# Substitutions in a minibinder against a bacterial CBS domain-containing protein

The target was a bacterial CBS domain-containing protein: MTDLVRVTDVMTHSIHKIARTATVQDAIDMMRGHTTGSLAVERRDKNDEYGLISVSDIAAKVMAEDRSPDRVNVYEVMSKPVITVHGDMDIRYAMRLLTKFHVSRAMVLDEKREPMGIVTLRDMVFRPYEV

The starting binder was: SKEEEENKLVAKVKEQLQKYIDAGDDEKVYELVVKEDKASKNYSRDWIIRIKSFAFSRAKPSVAQRFFDNN

In silico complex, binder last:
């Protein structure tokens, strides 16, 4: 029986980083330039955790609130903590983890604890249809 | 503060998890995650997210599988 589908089988295999003190406008520009809806937000140090800023964070916390993206820093609106998962995890368990905490995506870390990708509920639900 | 206390406790749990992960002691990783999950009723949502994320992104996938199969 070969029914294991791993996070790495369905995830987006890249994620770009942005500084904590960059503006939300910088985040928007980077998202547009890389055709991505999420960026990893840099840690303060090795003992800190990465954050995640997404289109939904920007929509909800900046634009819907009539705040100017060029006057808001990424760290003010990022999601932190972020759910993180192993790339070899069965997507069933990744989905259980995400749904338990009512979030749509997890960051995938490599063996050196650097962001290697993003996996979403959409990725995992549509898994065989994107190959 | 309560947030500072939680950060301190999370850091302590992460340190212990890392020791078990480095030793390849999947049983101890599993046991610690289960213990902290049971205790999570007394802590913020962020507490258990940080602990599970640390463990399930770093330990062998069998640890997460065992957790979800039995808990």
């Amino acid at each position: 029986m070969t029914d294991l589908v791993r996070v790495t089988d369905v995830m987006t295999h890249s994620i770009h980083k942005i500084a904590r003190t960059a503006t939300v406008q910088d985040a928007i520009d980077m998202m547009r330039g890389h055709t991505t809806g999420s960026l990893a937000v840099e840690r303060r140090d090795k003992n800190d955790e990465y954050g995640l800023i997404s289109v939904s964070d920007i929509a909800a916390k900046v634009m819907a609130e009539d705040r100017s993206p060029d006057r808001v820093n990424v760290y003010e609106v990022m999601s932190k903590p972020v759910i993180t998962v192993h790339g070899d995890m069965d997507i069933r368990y990744a989905m259980r983890l995400l749904t338990k905490f009512h979030v749509s995506r997890a960051m995938v870390l490599d063996e050196k604890r650097e962001p290697m990708g993003i996996v979403t509920l959409r990725d995992m639900v549509f898994r065989p249809y994107e190959v | 503060s309560k947030e500072e206390e939680e950060n301190k406790l999370v850091a302590k749990v992460k340190e212990q998890l890392q020791k078990y992960i480095d030793a390849g002691d999947d049983e101890k990783v599993y046991e610690l995650v289960v213990k902290e999950d049971k205790a999570s009723k007394n802590y913020s949502r962020d507490w258990i997210i940080r602990i599970k994320s640390f463990a399930f992104s770093r330990a062998k996938p069998s640890v997460a599988q065992r957790f979800f199969d039995n808990n």

Every structure and binding outcome described here came from prediction rather than measurement.

1. The first variant changed the binder from Q to R at position 18, in helix 1, and K to A at position 52, in helix 3. Q18 had grazed target R113, while K52 lay against target F101, near the like charge of K100. The variant was predicted to engage the target less tightly than the starting design, which remained the baseline. A52 still reached F101, but R18 found no steady partner, and although salt bridges formed elsewhere, packing on target M89 and H86 was lost. Neither substitution could be blamed alone.

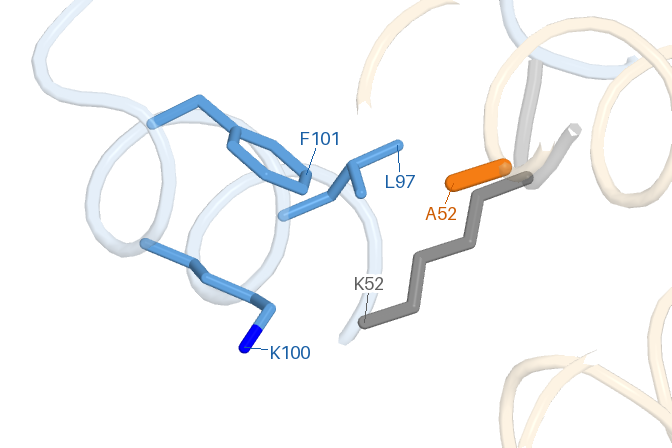
K to A at position 52, with the old side chain in gray, the new in orange, and target L97, K100 and F101 in blue. The close-ups each come from a single predicted structure, whose polar contacts are dashed; only those that persist from model to model count as bonds in the text.

2. Next came I to F at position 49, where the helix 3 isoleucine nestled among target P81, I83 and F101. Affinity was estimated to be far lower than the baseline's, and no reliable complex emerged. This hydrophobic patch probably could not accommodate a larger, rigid ring.

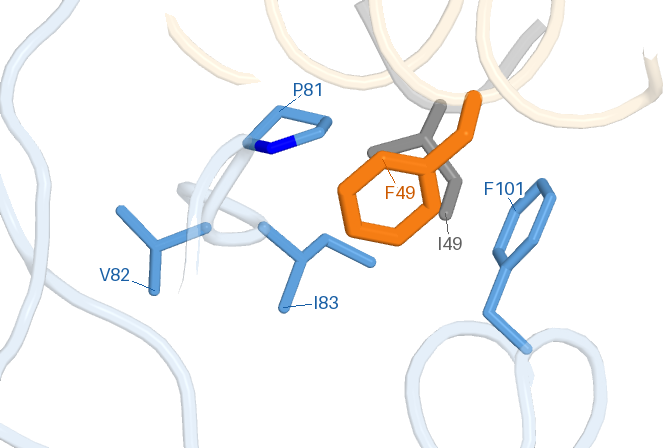
I to F at position 49, beside target P81, V82, I83 and F101.

3. This variant combined R to F at position 45 with P to H at position 61. R45, in helix 3, had leaned on target F101 and hydrogen-bonded to its backbone; P61, in helix 4, rested on target H86 and D88. The modelled interface was much worse than the baseline's, with no convincing placement of the binder. Phenylalanine could not supply arginine's hydrogen bond, but losing the compact proline may have mattered as much.

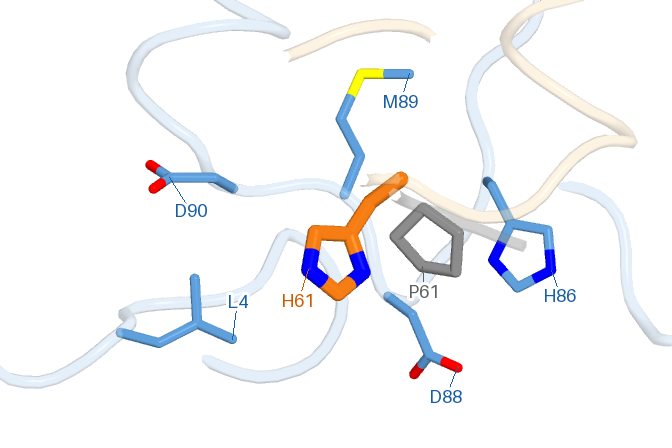
P to H at position 61, near target H86, D88 and M89.

4. The substitution F to H at position 68 altered a helix 4 ring that lay across target Y93, R96 and L97. As a result, predicted affinity decreased. H68 kept only the contact with Y93, suggesting that a polar imidazole was a poor match for the nonpolar surface around L97.

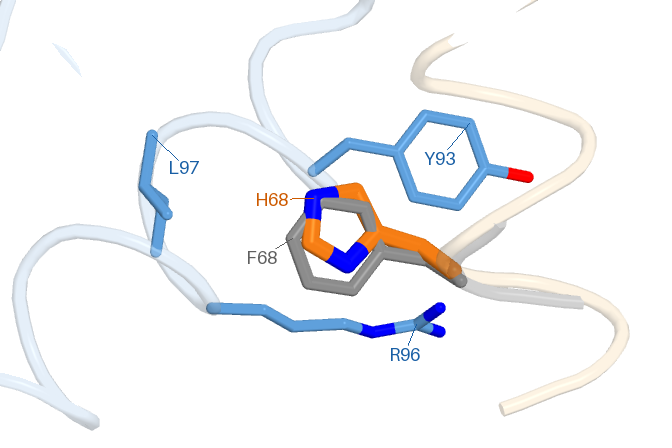
F to H at position 68, facing target Y93, R96 and L97.

5. Helix 3 received I to K at position 49 and S to W at position 57. I49 had occupied the target's P81, I83 and F101 patch, while S57 hydrogen-bonded to target T84 and sat against T84 and V85. The pair was predicted to make the binder bind far worse, and its position became uncertain. Either burying a charge or crowding an indole into a serine's space could have been responsible.

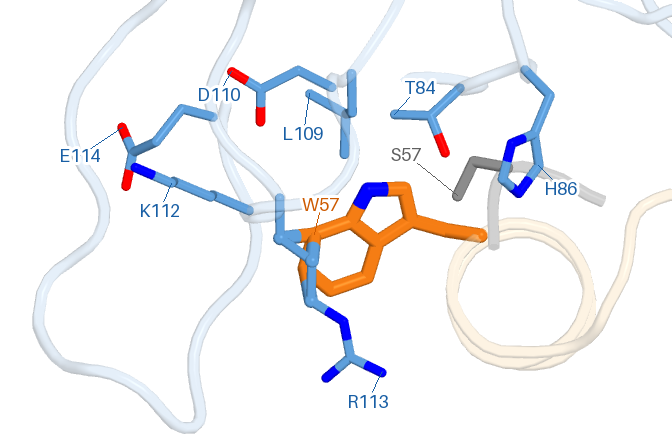
S to W at position 57, with target T84, H86, L109 and R113.

6. The next substitutions were F to I at position 56 and A to K at position 64. F56, in helix 3, had contacted target M89 and L97 and shared a main-chain hydrogen bond with H86; A64, in helix 4, only brushed M89. The complex was expected to form much less readily, and no dependable arrangement was found. A shorter, branched residue may have failed to fill the ring's place, though the lysine could also have interfered.

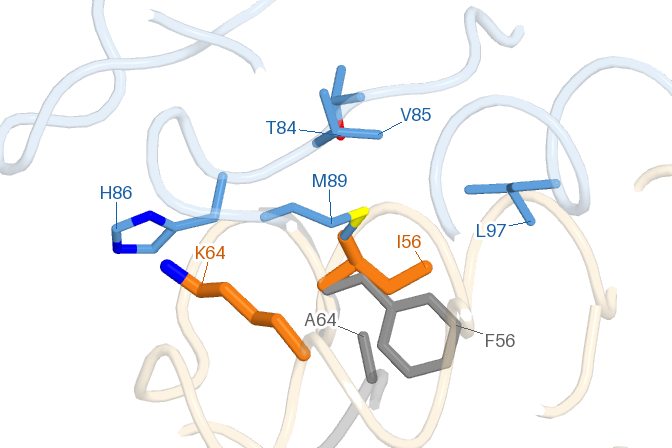
F to I at position 56 and A to K at position 64, overlaid on the earlier design's pose near target H86, M89 and L97.

7. This variant paired K to Y at position 14, in helix 1, with R to A at position 50, in helix 3. Both original residues had formed salt bridges to target E49, and R50 also lay along E49 and P81. The binder was predicted to engage the target far less tightly and could not be placed with confidence. Removing both positive partners of E49 was a plausible cause.

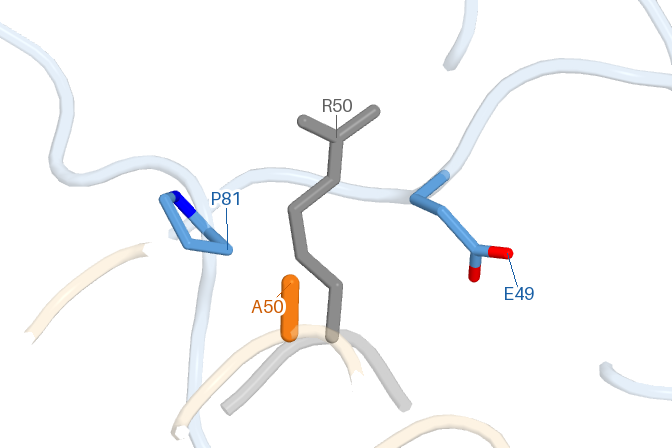
R to A at position 50, next to target E49 and P81.

8. Here S to F at position 57 accompanied Q to I at position 65. S57 had sat on the target strand at T84 and V85, and Q65, in helix 4, against target Y93. Estimated affinity fell far below the baseline's, without a credible binding mode. As with tryptophan, bulk at position 57 and the loss of its hydroxyl were suspects, but neither aromatic was tested alone.

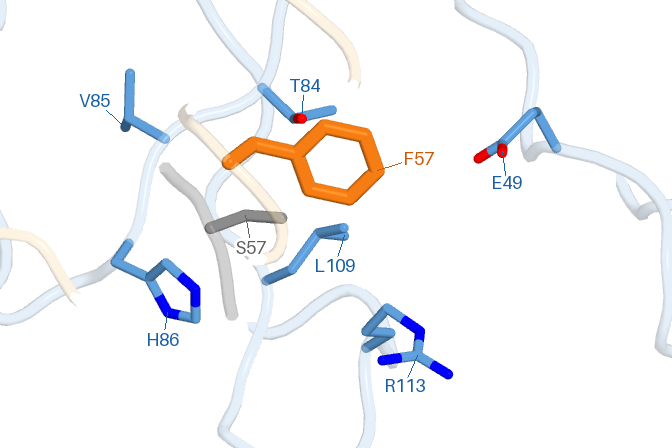
S to F at position 57, with target T84, V85, H86 and L109.

9. Helix 4 took P to H at position 61 and F to Y at position 68. The proline had touched target H86 and D88, the phenylalanine target Y93, R96 and L97. The computed interface was much poorer than the baseline's. Y68 retained the same neighbors, whereas H61 only skimmed target L4, D88, M89 and D90. That pointed toward the histidine, also present in variant 3, without excluding a cost from the tyrosine hydroxyl.

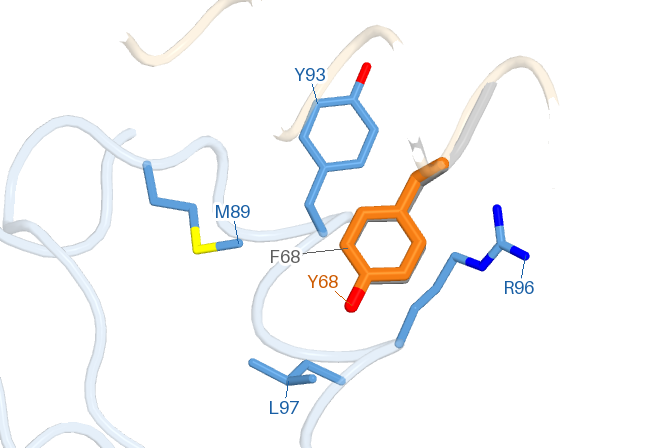
F to Y at position 68, among target M89, Y93, R96 and L97.

10. The substitution Q to E at position 18 put a negative charge where glutamine had lightly met target R113. Predicted affinity held about level, and the baseline was unchanged. E18 did form a salt bridge with R113, but the cost of stripping water from the charges may have cancelled the benefit.

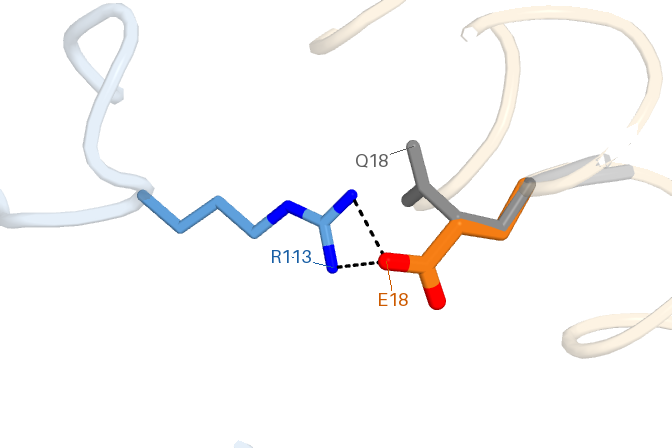
Q to E at position 18, opposite target R113.

11. A lone substitution, F to V at position 56, replaced the ring lying on target M89 and L97. In the prediction it made binding far worse, leaving no well-defined complex. Together with variant 6, this suggested that short, beta-branched residues lacked the necessary reach, and perhaps also supported the helix less well.

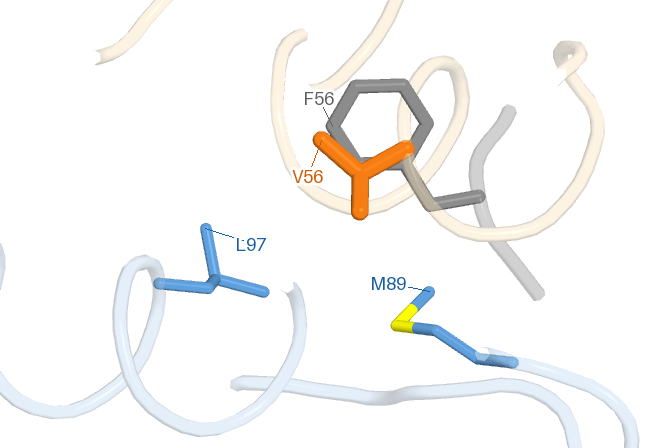
F to V at position 56, beside target M89 and L97.

12. This variant joined R to Q at position 50 with F to L at position 68. R50 had bridged to target E49 and touched P81, while F68 covered target Y93, R96 and L97. The complex was expected to form more readily, and both substitutions entered the baseline. Q50 kept only P81, and L68 kept Y93 and L97. Binder Q65 gained a hydrogen bond to the target D90 backbone and binder D69 a salt bridge to target R96, while binder R45 and S53 lost some contacts. Helix 4 may have seated better, though this variant alone could not apportion the credit.

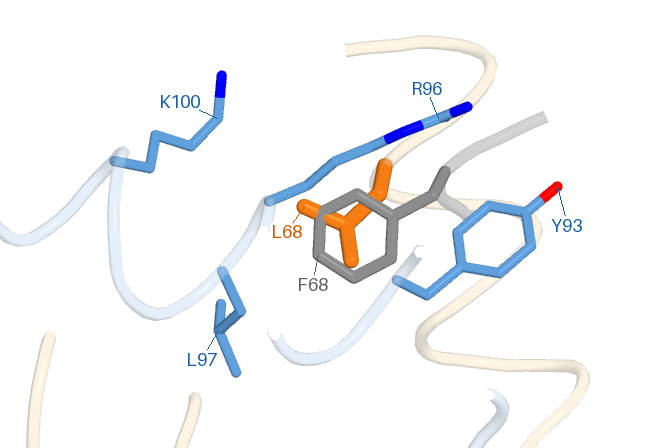
F to L at position 68, with target Y93, R96, L97 and K100.

13. The substitution R to K at position 58 changed a helix 3 residue that rested against target R113 despite their like charges. The binder was predicted to engage the target about as tightly as the baseline, so the lysine was not kept. K58 made the same contact and presumably felt similar repulsion.

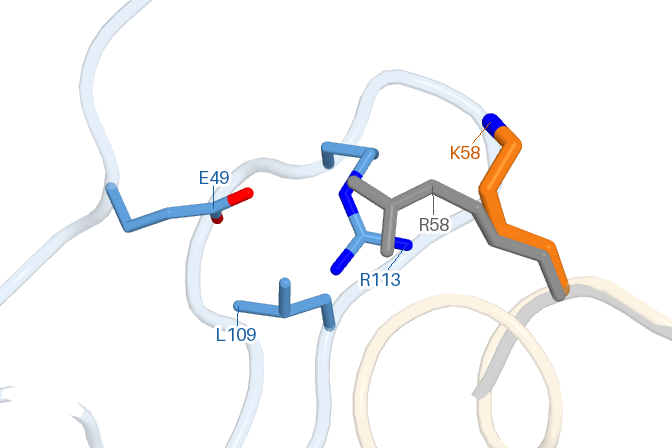
R to K at position 58, near target E49, L109 and R113.

14. Next was S to L at position 53, where the helix 3 serine had touched target T84 and hydrogen-bonded to the backbone of V82 and T84. Affinity was estimated to be far below the baseline's. L53 instead met target P81, I83 and F101, and despite some new contacts, binder F56 lost its backbone bond to target H86 and binder K14 its bridge to target E49. The larger side chain, lacking a hydroxyl, probably displaced the helix from the strand.

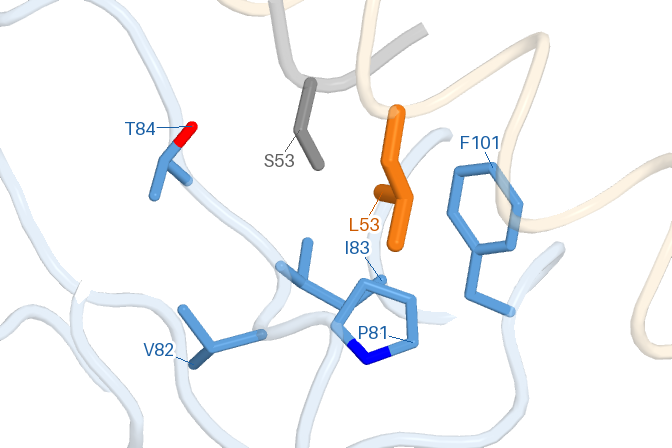
S to L at position 53, alongside target P81, V82, I83, T84 and F101.

15. The substitution L to V at position 68 shortened the side chain touching target Y93 and L97. The modelled interface was much worse than the baseline's. Yet V68 kept both neighbors and added packing and a backbone hydrogen bond with target R96, so the contacts did not explain the result. Valine's weaker preference for helices was one possibility.

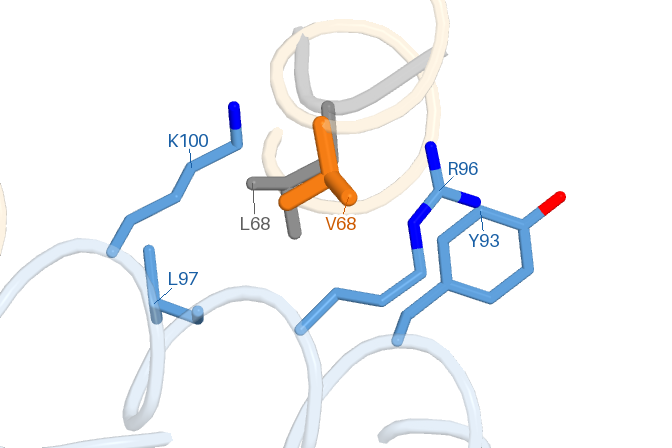
L to V at position 68, facing target Y93, R96, L97 and K100.

16. This variant carried S to H at position 53 and R to W at position 58. S53 had bonded to the target backbone at V82 and T84, and R58 lay beside target R113. The complex was expected to form far less readily, and no trustworthy pose resulted. Given the leucine result, crowding at position 53 seemed likely, although the tryptophan may have contributed.

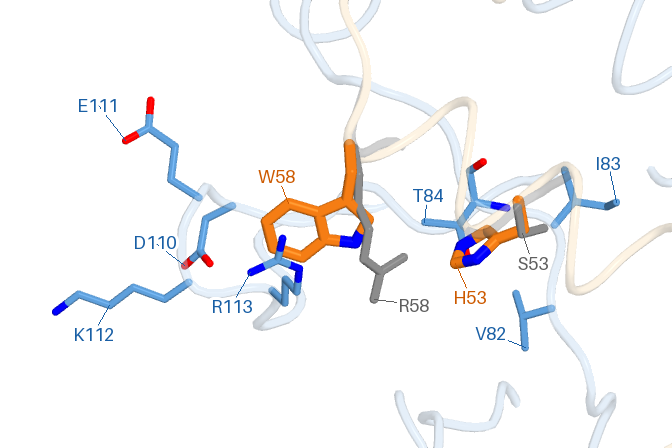
S to H at position 53 and R to W at position 58, overlaid on the earlier design's pose near target V82, I83, T84 and R113.

17. The substitution Q to R at position 50 returned the original residue where glutamine had touched only target P81. The binder was predicted to engage the target more tightly and became the baseline. R50 regained its packing and salt bridge with target E49, the probable source of the gain. Only L68 now differed from the start, so the advance in variant 12 could be assigned to leucine.

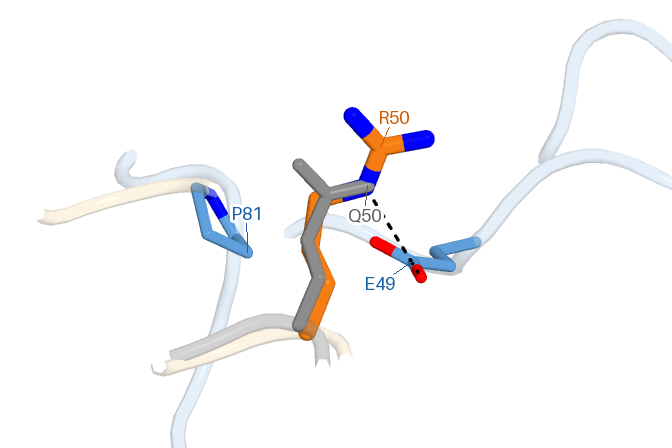
Q to R at position 50, with target E49 and P81.

18. Here K to L at position 52 came with R to H at position 58. K52 had contacted target F101, and R58 the similarly charged target R113. Estimated affinity was higher than the baseline's, and both substitutions were carried forward. L52 and H58 kept those partners. Target R113 gained a hydrogen bond from binder Q18 and packing from F54 while losing a bond to S57, and binder S53 recovered a backbone bond to target T84. Relief of repulsion by a largely neutral histidine, a better hydrophobic partner for F101, or both could have helped.

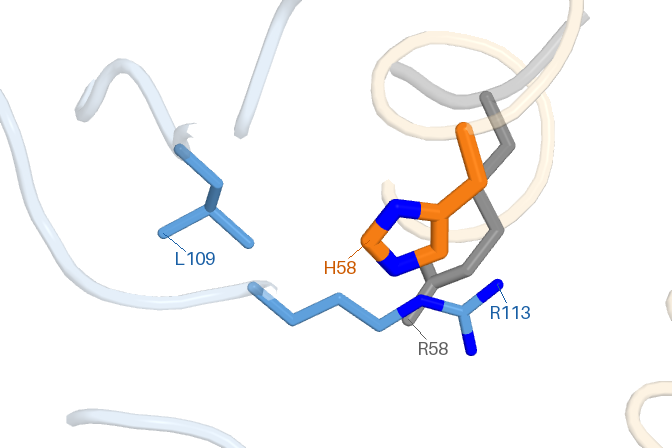
R to H at position 58, beside target L109 and R113.

19. This variant combined R to M at position 50 with H to W at position 58. R50 had paired with target E49 and touched P81, while H58 rested on target R113. The pair was predicted to make binding worse and was not retained. M50 preserved the packing but not the salt bridge. W58 spread over target L109, D110 and R113, while binder S57 lost its packing on target T84 and V85. The missing charge or a nudge away from the strand may have outweighed the added contacts.

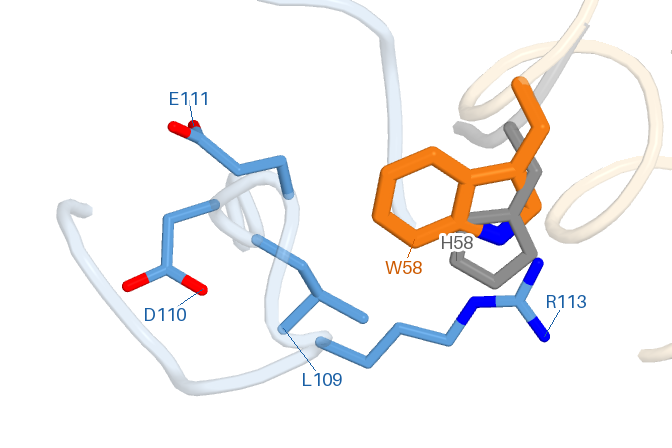
H to W at position 58, with target L109, D110, E111 and R113.

The best design was variant 18, carrying K to L at position 52, R to H at position 58 and F to L at position 68. It was predicted to bind far better than the start, with a confidently modelled interface.

Its sequence was: SKEEEENKLVAKVKEQLQKYIDAGDDEKVYELVVKEDKASKNYSRDWIIRILSFAFSHAKPSVAQRFLDNN

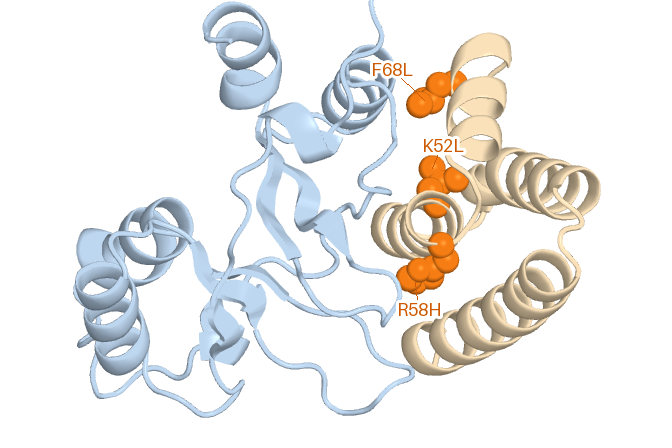
The whole final complex, with the target in pale blue, the binder in pale orange, and side chains that differ from the start as orange spheres.

The predictions favored a binder that laid helix 3 closely along target residues P81 to H86. That meant a small hydrogen-bonding serine at position 53 and probably at 57, isoleucine at 49 against target P81, I83 and F101, and phenylalanine at 56 reaching target L97. Target E49 was best served by arginine at 50, accompanied by K14. On helix 4, leucine at 68 suited target Y93 and L97 better than phenylalanine, histidine or valine, with binder P61, Q65 and D69 supplying further contacts. Leucine at 52 and histidine at 58 were favored as a pair over positively charged residues. The changes to avoid, by these predictions, were bulky residues facing the strand, an aromatic or probably a charge at 49, beta-branched residues at 56 or 68, and loss of the positive charge at 50.